# A nanobody against a DUF6968 domain: side chains at the interface

The surface this nanobody covers has a short helical stretch near the target's N-terminus, exposed β-strands, and one face of a further helix. The target is a DUF6968 domain-containing protein from a Gammaproteobacteria bacterium. Every complex described here is a computer model, and every outcome is predicted from those models, not measured.

Target sequence: MPTKFKDLTPELPHMDIVVAERALVAESPEGDRTPIQVRIGRPYKVAEKTWTCPLKLDGLGSVSDGLGTDSWSALTVAIGVARQQLKICVEKGARLLCRDDDSEIELDDLFPQF

Starting nanobody: QVQLQESGGGLVQAGGSLRLSCAASERGSIILVMGWFRQGPGKEREFAAAINLLTDKTYYADSVKGRFTISRDNDKNTVYLQMNSLKPDDTAVYYCAALAYNLNSVDPDTRRQIYWGQGTQVTVSS

The predicted pose of the binder on its target:
Amino acid sequence: MPTKFKDLTPELPHMDIVVAERALVAESPEGDRTPIQVRIGRPYKVAEKTWTCPLKLDGLGSVSDGLGTDSWSALTVAIGVARQQLKICVEKGARLLCRDDDSEIELDDLFPQF
Amino acid sequence: QVQLQESGGGLVQAGGSLRLSCAASERGSIILVMGWFRQGPGKEREFAAAINLLTDKTYYADSVKGRFTISRDNDKNTVYLQMNSLKPDDTAVYYCAALAYNLNSVDPDTRRQIYWGQGTQVTVSS
Repeated sequence: MPTKFKDLTPELPHMDIVVAERALVAESPEGDRTPIQVRIGRPYKVAEKTWTCPLKLDGLGSVSDGLGTDSWSALTVAIGVARQQLKICVEKGARLLCRDDDSEIELDDLFPQF
Repeated sequence: QVQLQESGGGLVQAGGSLRLSCAASERGSIILVMGWFRQGPGKEREFAAAINLLTDKTYYADSVKGRFTISRDNDKNTVYLQMNSLKPDDTAVYYCAALAYNLNSVDPDTRRQIYWGQGTQVTVSS
């Protein structure tokens, strides 16, 4: 499968306004600590019926995004992507800690479900 | 999920023209790029042309530049490949492809996927 086709996507979304952020530490079972910063940017329109919501996950890899048919959907997808990336860390055995005091925080505290 | 339907293939003499069409239907996806790959006899599938549906930027393989033109309908996920000045070396099965963002997936491995059509034969005789 040629990979060039995937390289033709638009540039990753630009984050000029941060609308939400959270600072964490991922601690591996071996005690290795990785600082994590989650930033969600202001959604913006990229095409007639397409919106992007910038998402930056420092410490977890490359920049990501949420796409949707309106600003609500793009934001909601970006939040879901952030949750999934942090869930993967926890499933690999990491503990998520508050950066300020190393208190442990659960995914459901970061992403409440009502 | 994306389904692609190609049409427009056939037999043409060298120097002739054909126009391929590809219509995409999607559920729960935003199509980001559509394009065409081709596979000639005994060859690997190769890129021919693509259009970014968000920006309308177009891309061509060197072997088809100046002869092939990709375009799209404004309000539909339908793309066209106008093939002019056809050569016997252009003989191939032409596959429509779409890169889609799956709105129902937050998994990095499945959030962006490529979908393929069934292919349409183009034969250029000398």

Residues are numbered sequentially along each chain, without an antibody numbering scheme. Each step makes substitutions in the current lead, the best design so far, and is compared with it.

## The Ser64–Gly68 strand and its surroundings

Step 1. What does reversing a CDR3 charge with p.Arg111Glu do?

Prediction: The variant underperforms in silico. The binder's Arg111 hydrogen-bonds to target Ser64 and rests against Val81, whereas the glutamate version cannot be placed reliably. Repulsion from the target's nearby Asp65 is a plausible cause.

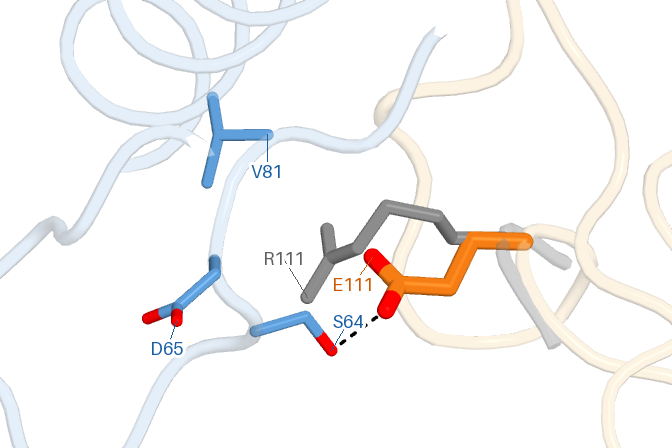
The p.Arg111Glu site near Ser64, Asp65 and Val81, with the old side chain gray, the new one orange and target residues blue. Only one of the repeated predictions is pictured each time, with dashes for its possible hydrogen bonds; only those that persist from model to model count as bonds in the text.

Step 2. How does the design respond to p.Tyr59Val in CDR2?

Prediction: It performs about the same in silico. Valine touches target Leu8 just as tyrosine does, so a small nonpolar group seems sufficient. Elsewhere, contacts with target Lys6 give way to ones with Met1 and Lys4. The lead keeps its tyrosine.

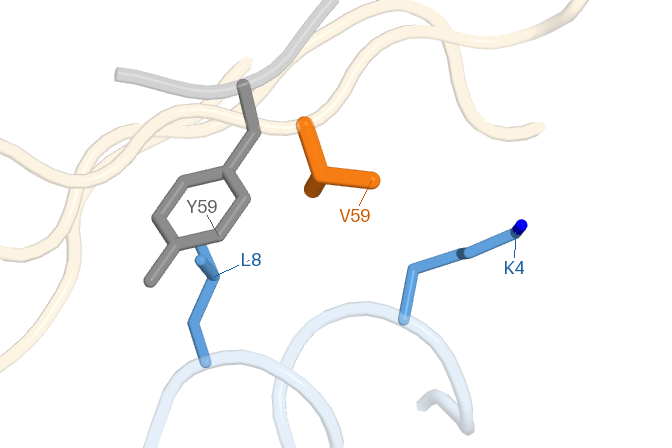
The p.Tyr59Val substitution with target Lys4 and Leu8.

Step 3. What follows from p.Ile30Thr in CDR1?

Prediction: This design underperforms by a wide margin in silico. Ile30 lies against target Thr50, Leu67 and Gly68, and with threonine no dependable binding arrangement emerges. Threonine is also β-branched, but it is shorter and polar, which suggests that this spot needs hydrophobic bulk.

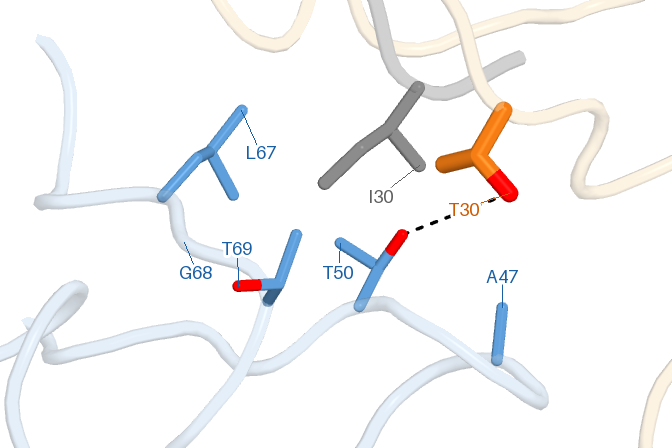
The p.Ile30Thr site beside target Thr50, Leu67 and Gly68.

Step 4. What happens when p.Tyr101Leu exchanges a CDR3 aromatic for an aliphatic side chain?

Prediction: The variant severely underperforms in silico. Tyr101 hydrogen-bonds to the backbone of target Asp65 and Leu67 while covering Gly66, Leu67 and Val77. The leucine model is too uncertain to read. Leucine has neither a flat ring nor a hydroxyl, and either loss could matter along an exposed strand.

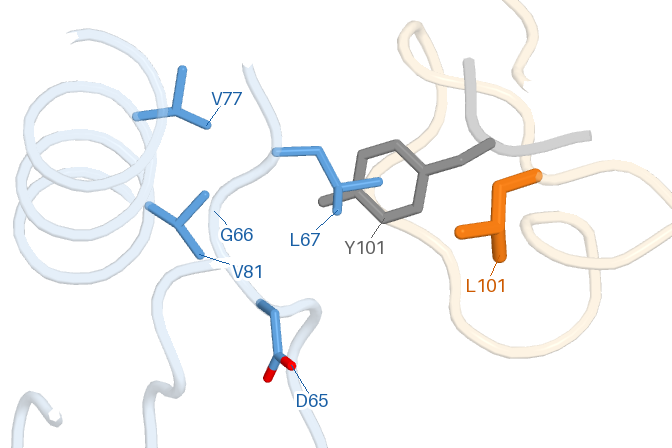
The p.Tyr101Leu site with target Asp65, Gly66, Leu67 and Val77.

Step 5. How does p.Leu103Asp fare, further along the loop?

Prediction: It underperforms in silico. Leu103 only grazes target Leu67, Gly68 and Val77, yet aspartate leaves the docking uncertain. Even a lightly engaged position may resist a charge when its surroundings are nonpolar.

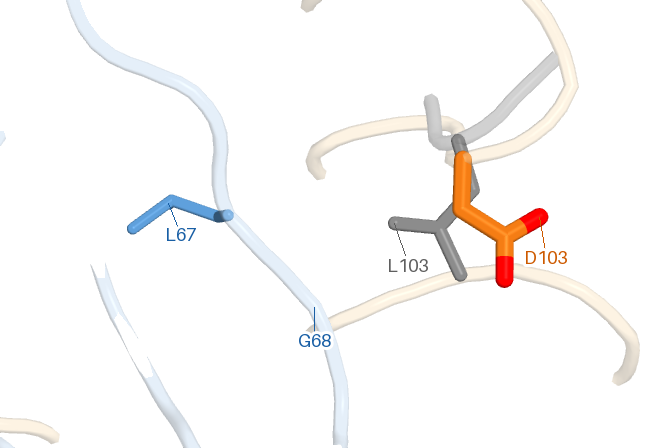
The p.Leu103Asp site next to target Leu67 and Gly68.

## The Phe5 patch and the loops around it

Step 6. What comes of p.Leu99Val + p.Ile114Thr?

Prediction: The pair is on a par with the current lead in silico. Both original side chains touch target Phe5 and Lys6. Val99 retains these partners and adds Thr9, while Thr114 retains only Phe5. Continued coverage of that ring may explain the tolerance. Neither substitution is kept.

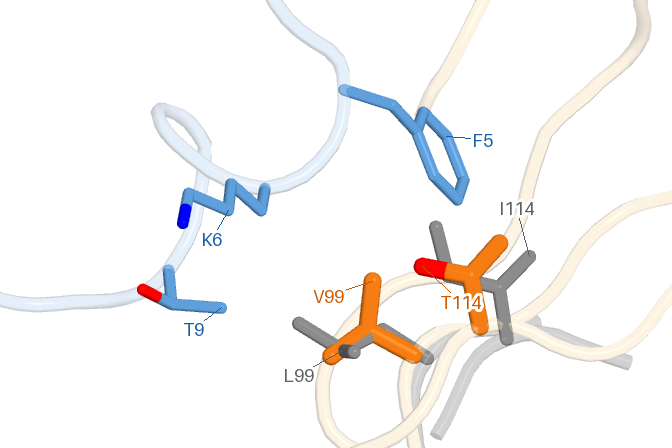
The p.Leu99Val + p.Ile114Thr pair with target Phe5, Lys6 and Thr9.

Step 7. What is the effect of adding a side chain with p.Gly35Val?

Prediction: Performance is essentially unchanged in silico. The binder's Gly35 scarcely reaches target Phe5, whereas valine meets both Phe5 and Leu8. However, the binder's Val33 loses Phe5, and its Asn52 loses a hydrogen bond to the Leu8 backbone. Gains and losses may cancel, and glycine stays.

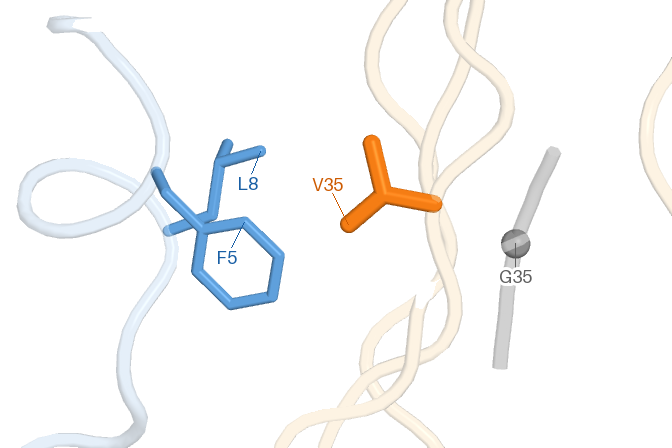
The p.Gly35Val substitution facing target Phe5 and Leu8.

Step 8. What does p.Leu103Met bring?

Prediction: The variant outperforms in silico and becomes the current lead. Where leucine merely brushes the surface, methionine settles against target Gly68 and Thr69. Its flexible, unbranched chain probably follows this shallow surface more easily. The binder's Leu32 also gains target Pro10, although Tyr101 loses its hydrogen bond to the Leu67 backbone.

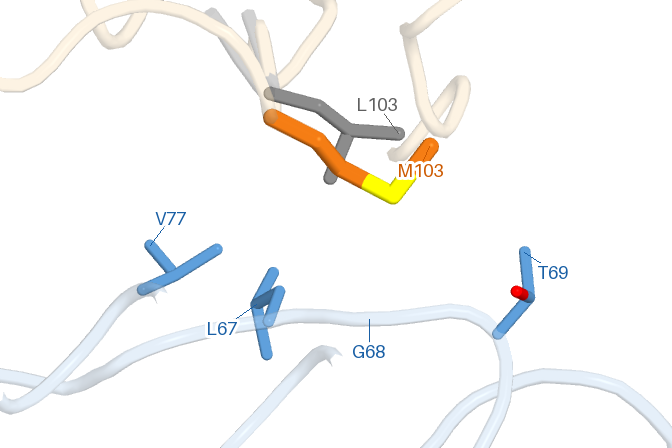
The p.Leu103Met substitution among target Leu67, Gly68, Thr69 and Val77.

Step 9. How do p.Leu54Phe + p.Ala97Lys act together?

Prediction: The combination underperforms heavily in silico. In the current lead, Leu54 contacts target Pro10 and Thr50, and Ala97 contacts Phe5. The variant has no trustworthy placement. A bulkier ring in CDR2 or a long, charged chain beside Phe5 could be responsible, and this step cannot separate the two.

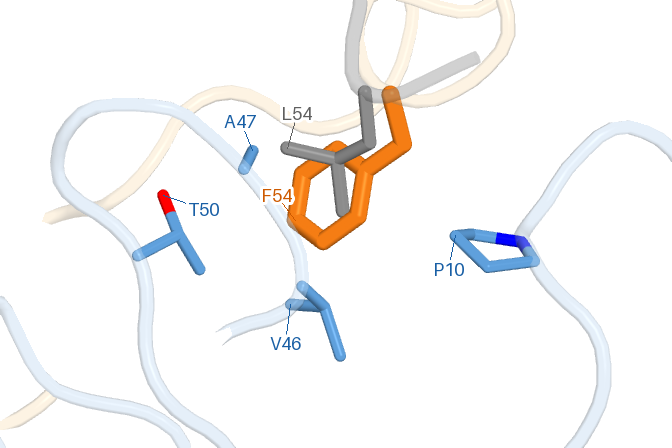
The p.Leu54Phe site with target Pro10, Val46, Ala47 and Thr50.

Step 10. What does p.Gly35Trp do opposite target Phe5?

Prediction: In silico, it underperforms by a large margin. Glycine makes only a glancing contact with Phe5, and with tryptophan the complex is poorly defined. Since valine is tolerated here, the space probably admits a small side chain but not an indole.

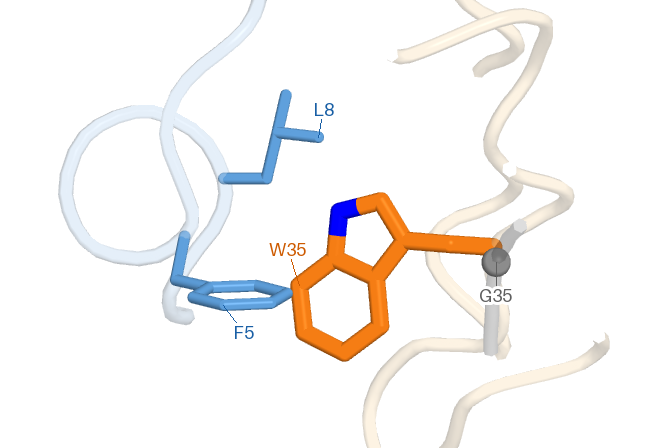
The p.Gly35Trp site near target Phe5 and Leu8.

## CDR3 across the strand

Step 11. How does a polar amide, p.Tyr101Asn, compare with the tyrosine?

Prediction: Asparagine underperforms in silico. It still touches target Leu67, but gives up Gly66, Val77 and the hydrogen bond to the Asp65 backbone. The binder's Arg111 picks up a bond to that backbone, while Arg112 loses its salt bridge to Asp65. Taken with the leucine result, this suggests that the site favors tyrosine's combination of reach, ring and hydroxyl.

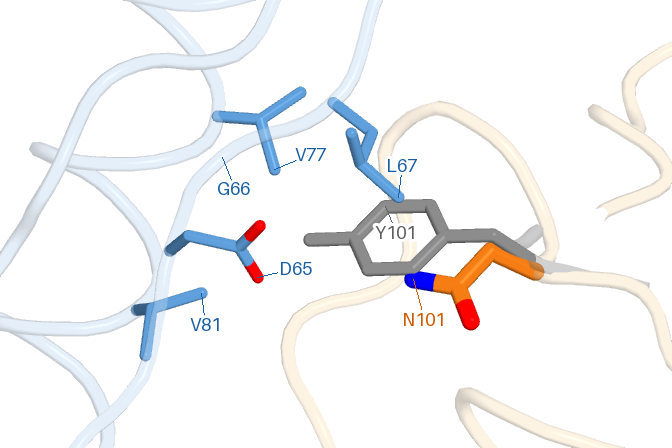
The p.Tyr101Asn substitution with target Asp65, Gly66, Leu67 and Val77.

Step 12. What results from p.Leu99Pro + p.Arg111His?

Prediction: The pair drastically underperforms in silico. The lead's Leu99 touches target Phe5, Lys6 and Thr9, and its Arg111 touches Val81. After the change, the nanobody has no convincing position on the target. Proline may distort the base of CDR3, but a contribution from histidine cannot be excluded.

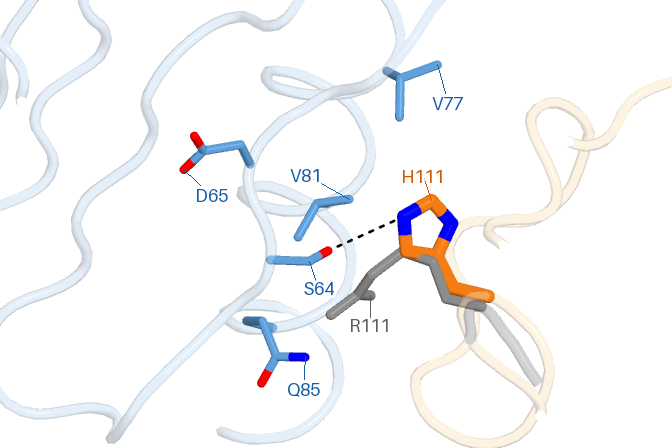
The p.Arg111His site near target Ser64, Asp65 and Val81.

Step 13. Where does p.Met103Tyr leave the design?

Prediction: It underperforms the current lead in silico. Methionine's packing against target Gly68 and Thr69 is replaced by faint contact with Leu67, Thr69 and Val77. The rigid ring apparently fits less well. Of leucine, aspartate, methionine and tyrosine, the models prefer the most flexible nonpolar chain.

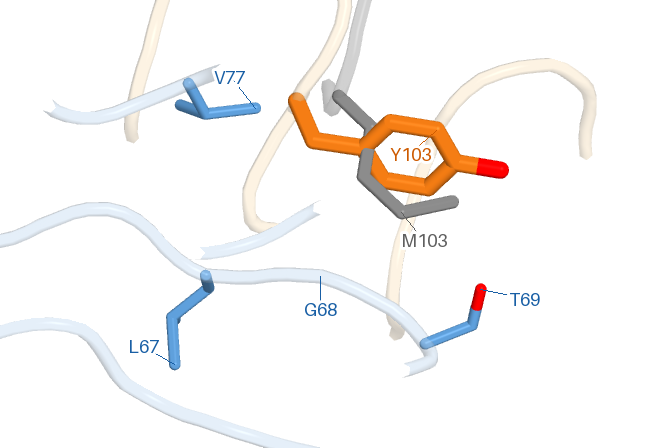
The p.Met103Tyr substitution beside target Leu67, Gly68, Thr69 and Val77.

Step 14. What happens with p.Arg111Gln + p.Ile114Arg?

Prediction: Together they outperform in silico, and both enter the current lead. Arg111 rests on target Val81, whereas Gln111 only skims Asp65, Val77 and Val81. Arg114 keeps isoleucine's contact with target Phe5 but drops Lys6, and the binder's Tyr101 regains its bond to the Leu67 backbone.

Arginine can lie along an aromatic ring, and neutral glutamine avoids the repulsion suspected for glutamate. Neither substitution is tested alone, so the credit belongs to the pair. A positive charge at 111 is evidently dispensable in this setting.

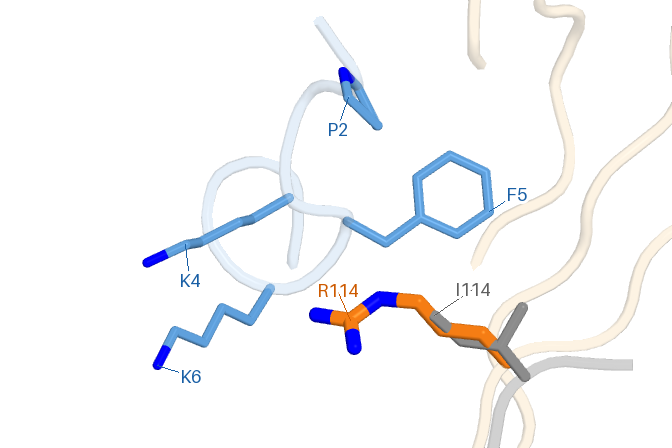
The p.Ile114Arg substitution with target Pro2, Lys4, Phe5 and Lys6.

## The Val81 helix and the flanks of CDR3

Step 15. What does removing a side chain with p.Val106Gly do?

Prediction: Glycine outperforms valine in silico and is carried forward. Val106 sits against target Gly80, Val81 and Gln84, while Gly106 makes a backbone hydrogen bond to Gln85. The binder's Pro108 gains target Ser64, and Met103 leaves Gly68 and Thr69. Glycine's small size and flexibility may let the loop reseat against the helix.

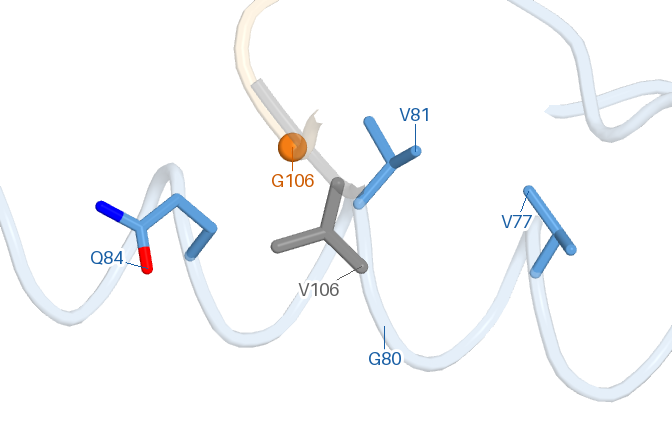
The p.Val106Gly site along target Val77, Gly80, Val81 and Gln84.

Step 16. How does an aromatic ring fare with p.Leu99Phe?

Prediction: The design underperforms in silico. Phenylalanine keeps leucine's contacts with target Phe5 and Thr9 and adds Lys6, so the contacts do not explain the decline. Crowding is possible, given that the smaller valine is tolerated as part of a pair.

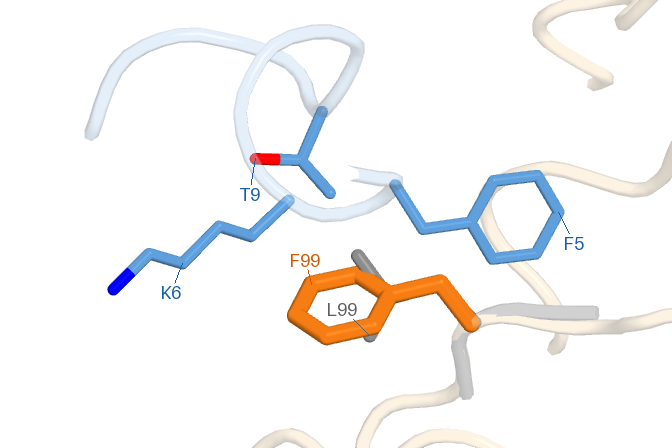
The p.Leu99Phe substitution near target Phe5, Lys6 and Thr9.

Step 17. What is the effect of p.Arg112Ile?

Prediction: Isoleucine underperforms in silico. Arg112 forms a salt bridge with target Asp65, whereas Ile112 finds no lasting partner. The binder's Pro108 also loses target Ser64 and Val81, although Met103 gains Gly68 and Val77. The charge pair probably helps hold this part of the loop in place.

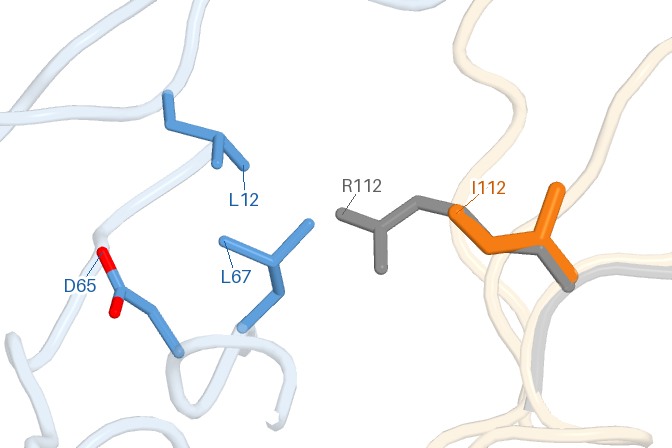
The p.Arg112Ile substitution with target Leu12, Asp65 and Leu67.

## The whole interface

The best design comes from step 15 and carries p.Leu103Met + p.Val106Gly + p.Arg111Gln + p.Ile114Arg, all in CDR3. It far outperforms the starting nanobody in silico, though confidence in its modeled interface is only moderate.

Final nanobody: QVQLQESGGGLVQAGGSLRLSCAASERGSIILVMGWFRQGPGKEREFAAAINLLTDKTYYADSVKGRFTISRDNDKNTVYLQMNSLKPDDTAVYYCAALAYNMNSGDPDTQRQRYWGQGTQVTVSS

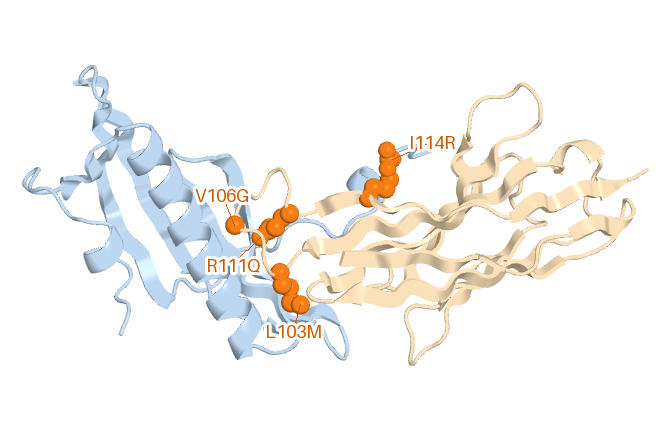
The final complex, with the target pale blue, the binder pale orange and side chains that differ from the start shown as orange spheres.

What does this target want from a binder? Along its Ser64–Gly68 strand, the predictions favor hydrophobic bulk from Ile30, a ring and hydrogen bonding from Tyr101, and a positive charge from Arg112 opposite Asp65. They prefer flexible methionine at binder position 103, which ends up against target Leu67. At the helix, they favor Gly106 bonding through its backbone to target Gln85, with Pro108 packed alongside.

Around target Phe5 and Leu8, the models support a largely nonpolar cover from the binder's Val33, Phe37, Phe47, Tyr59, Ala97 and Leu99. Arg114 joins that cover and is favored in combination with Gln111.

The predictions argue against acidic side chains at binder positions 103 and 111, large rings at 35, 99 and 103, threonine at 30, leucine or asparagine at 101, and isoleucine at 112. They disfavor Phe54 with Lys97, and Pro99 with His111, only as pairs. Throughout, they appear to reward a side chain's fit more than its size or added contacts.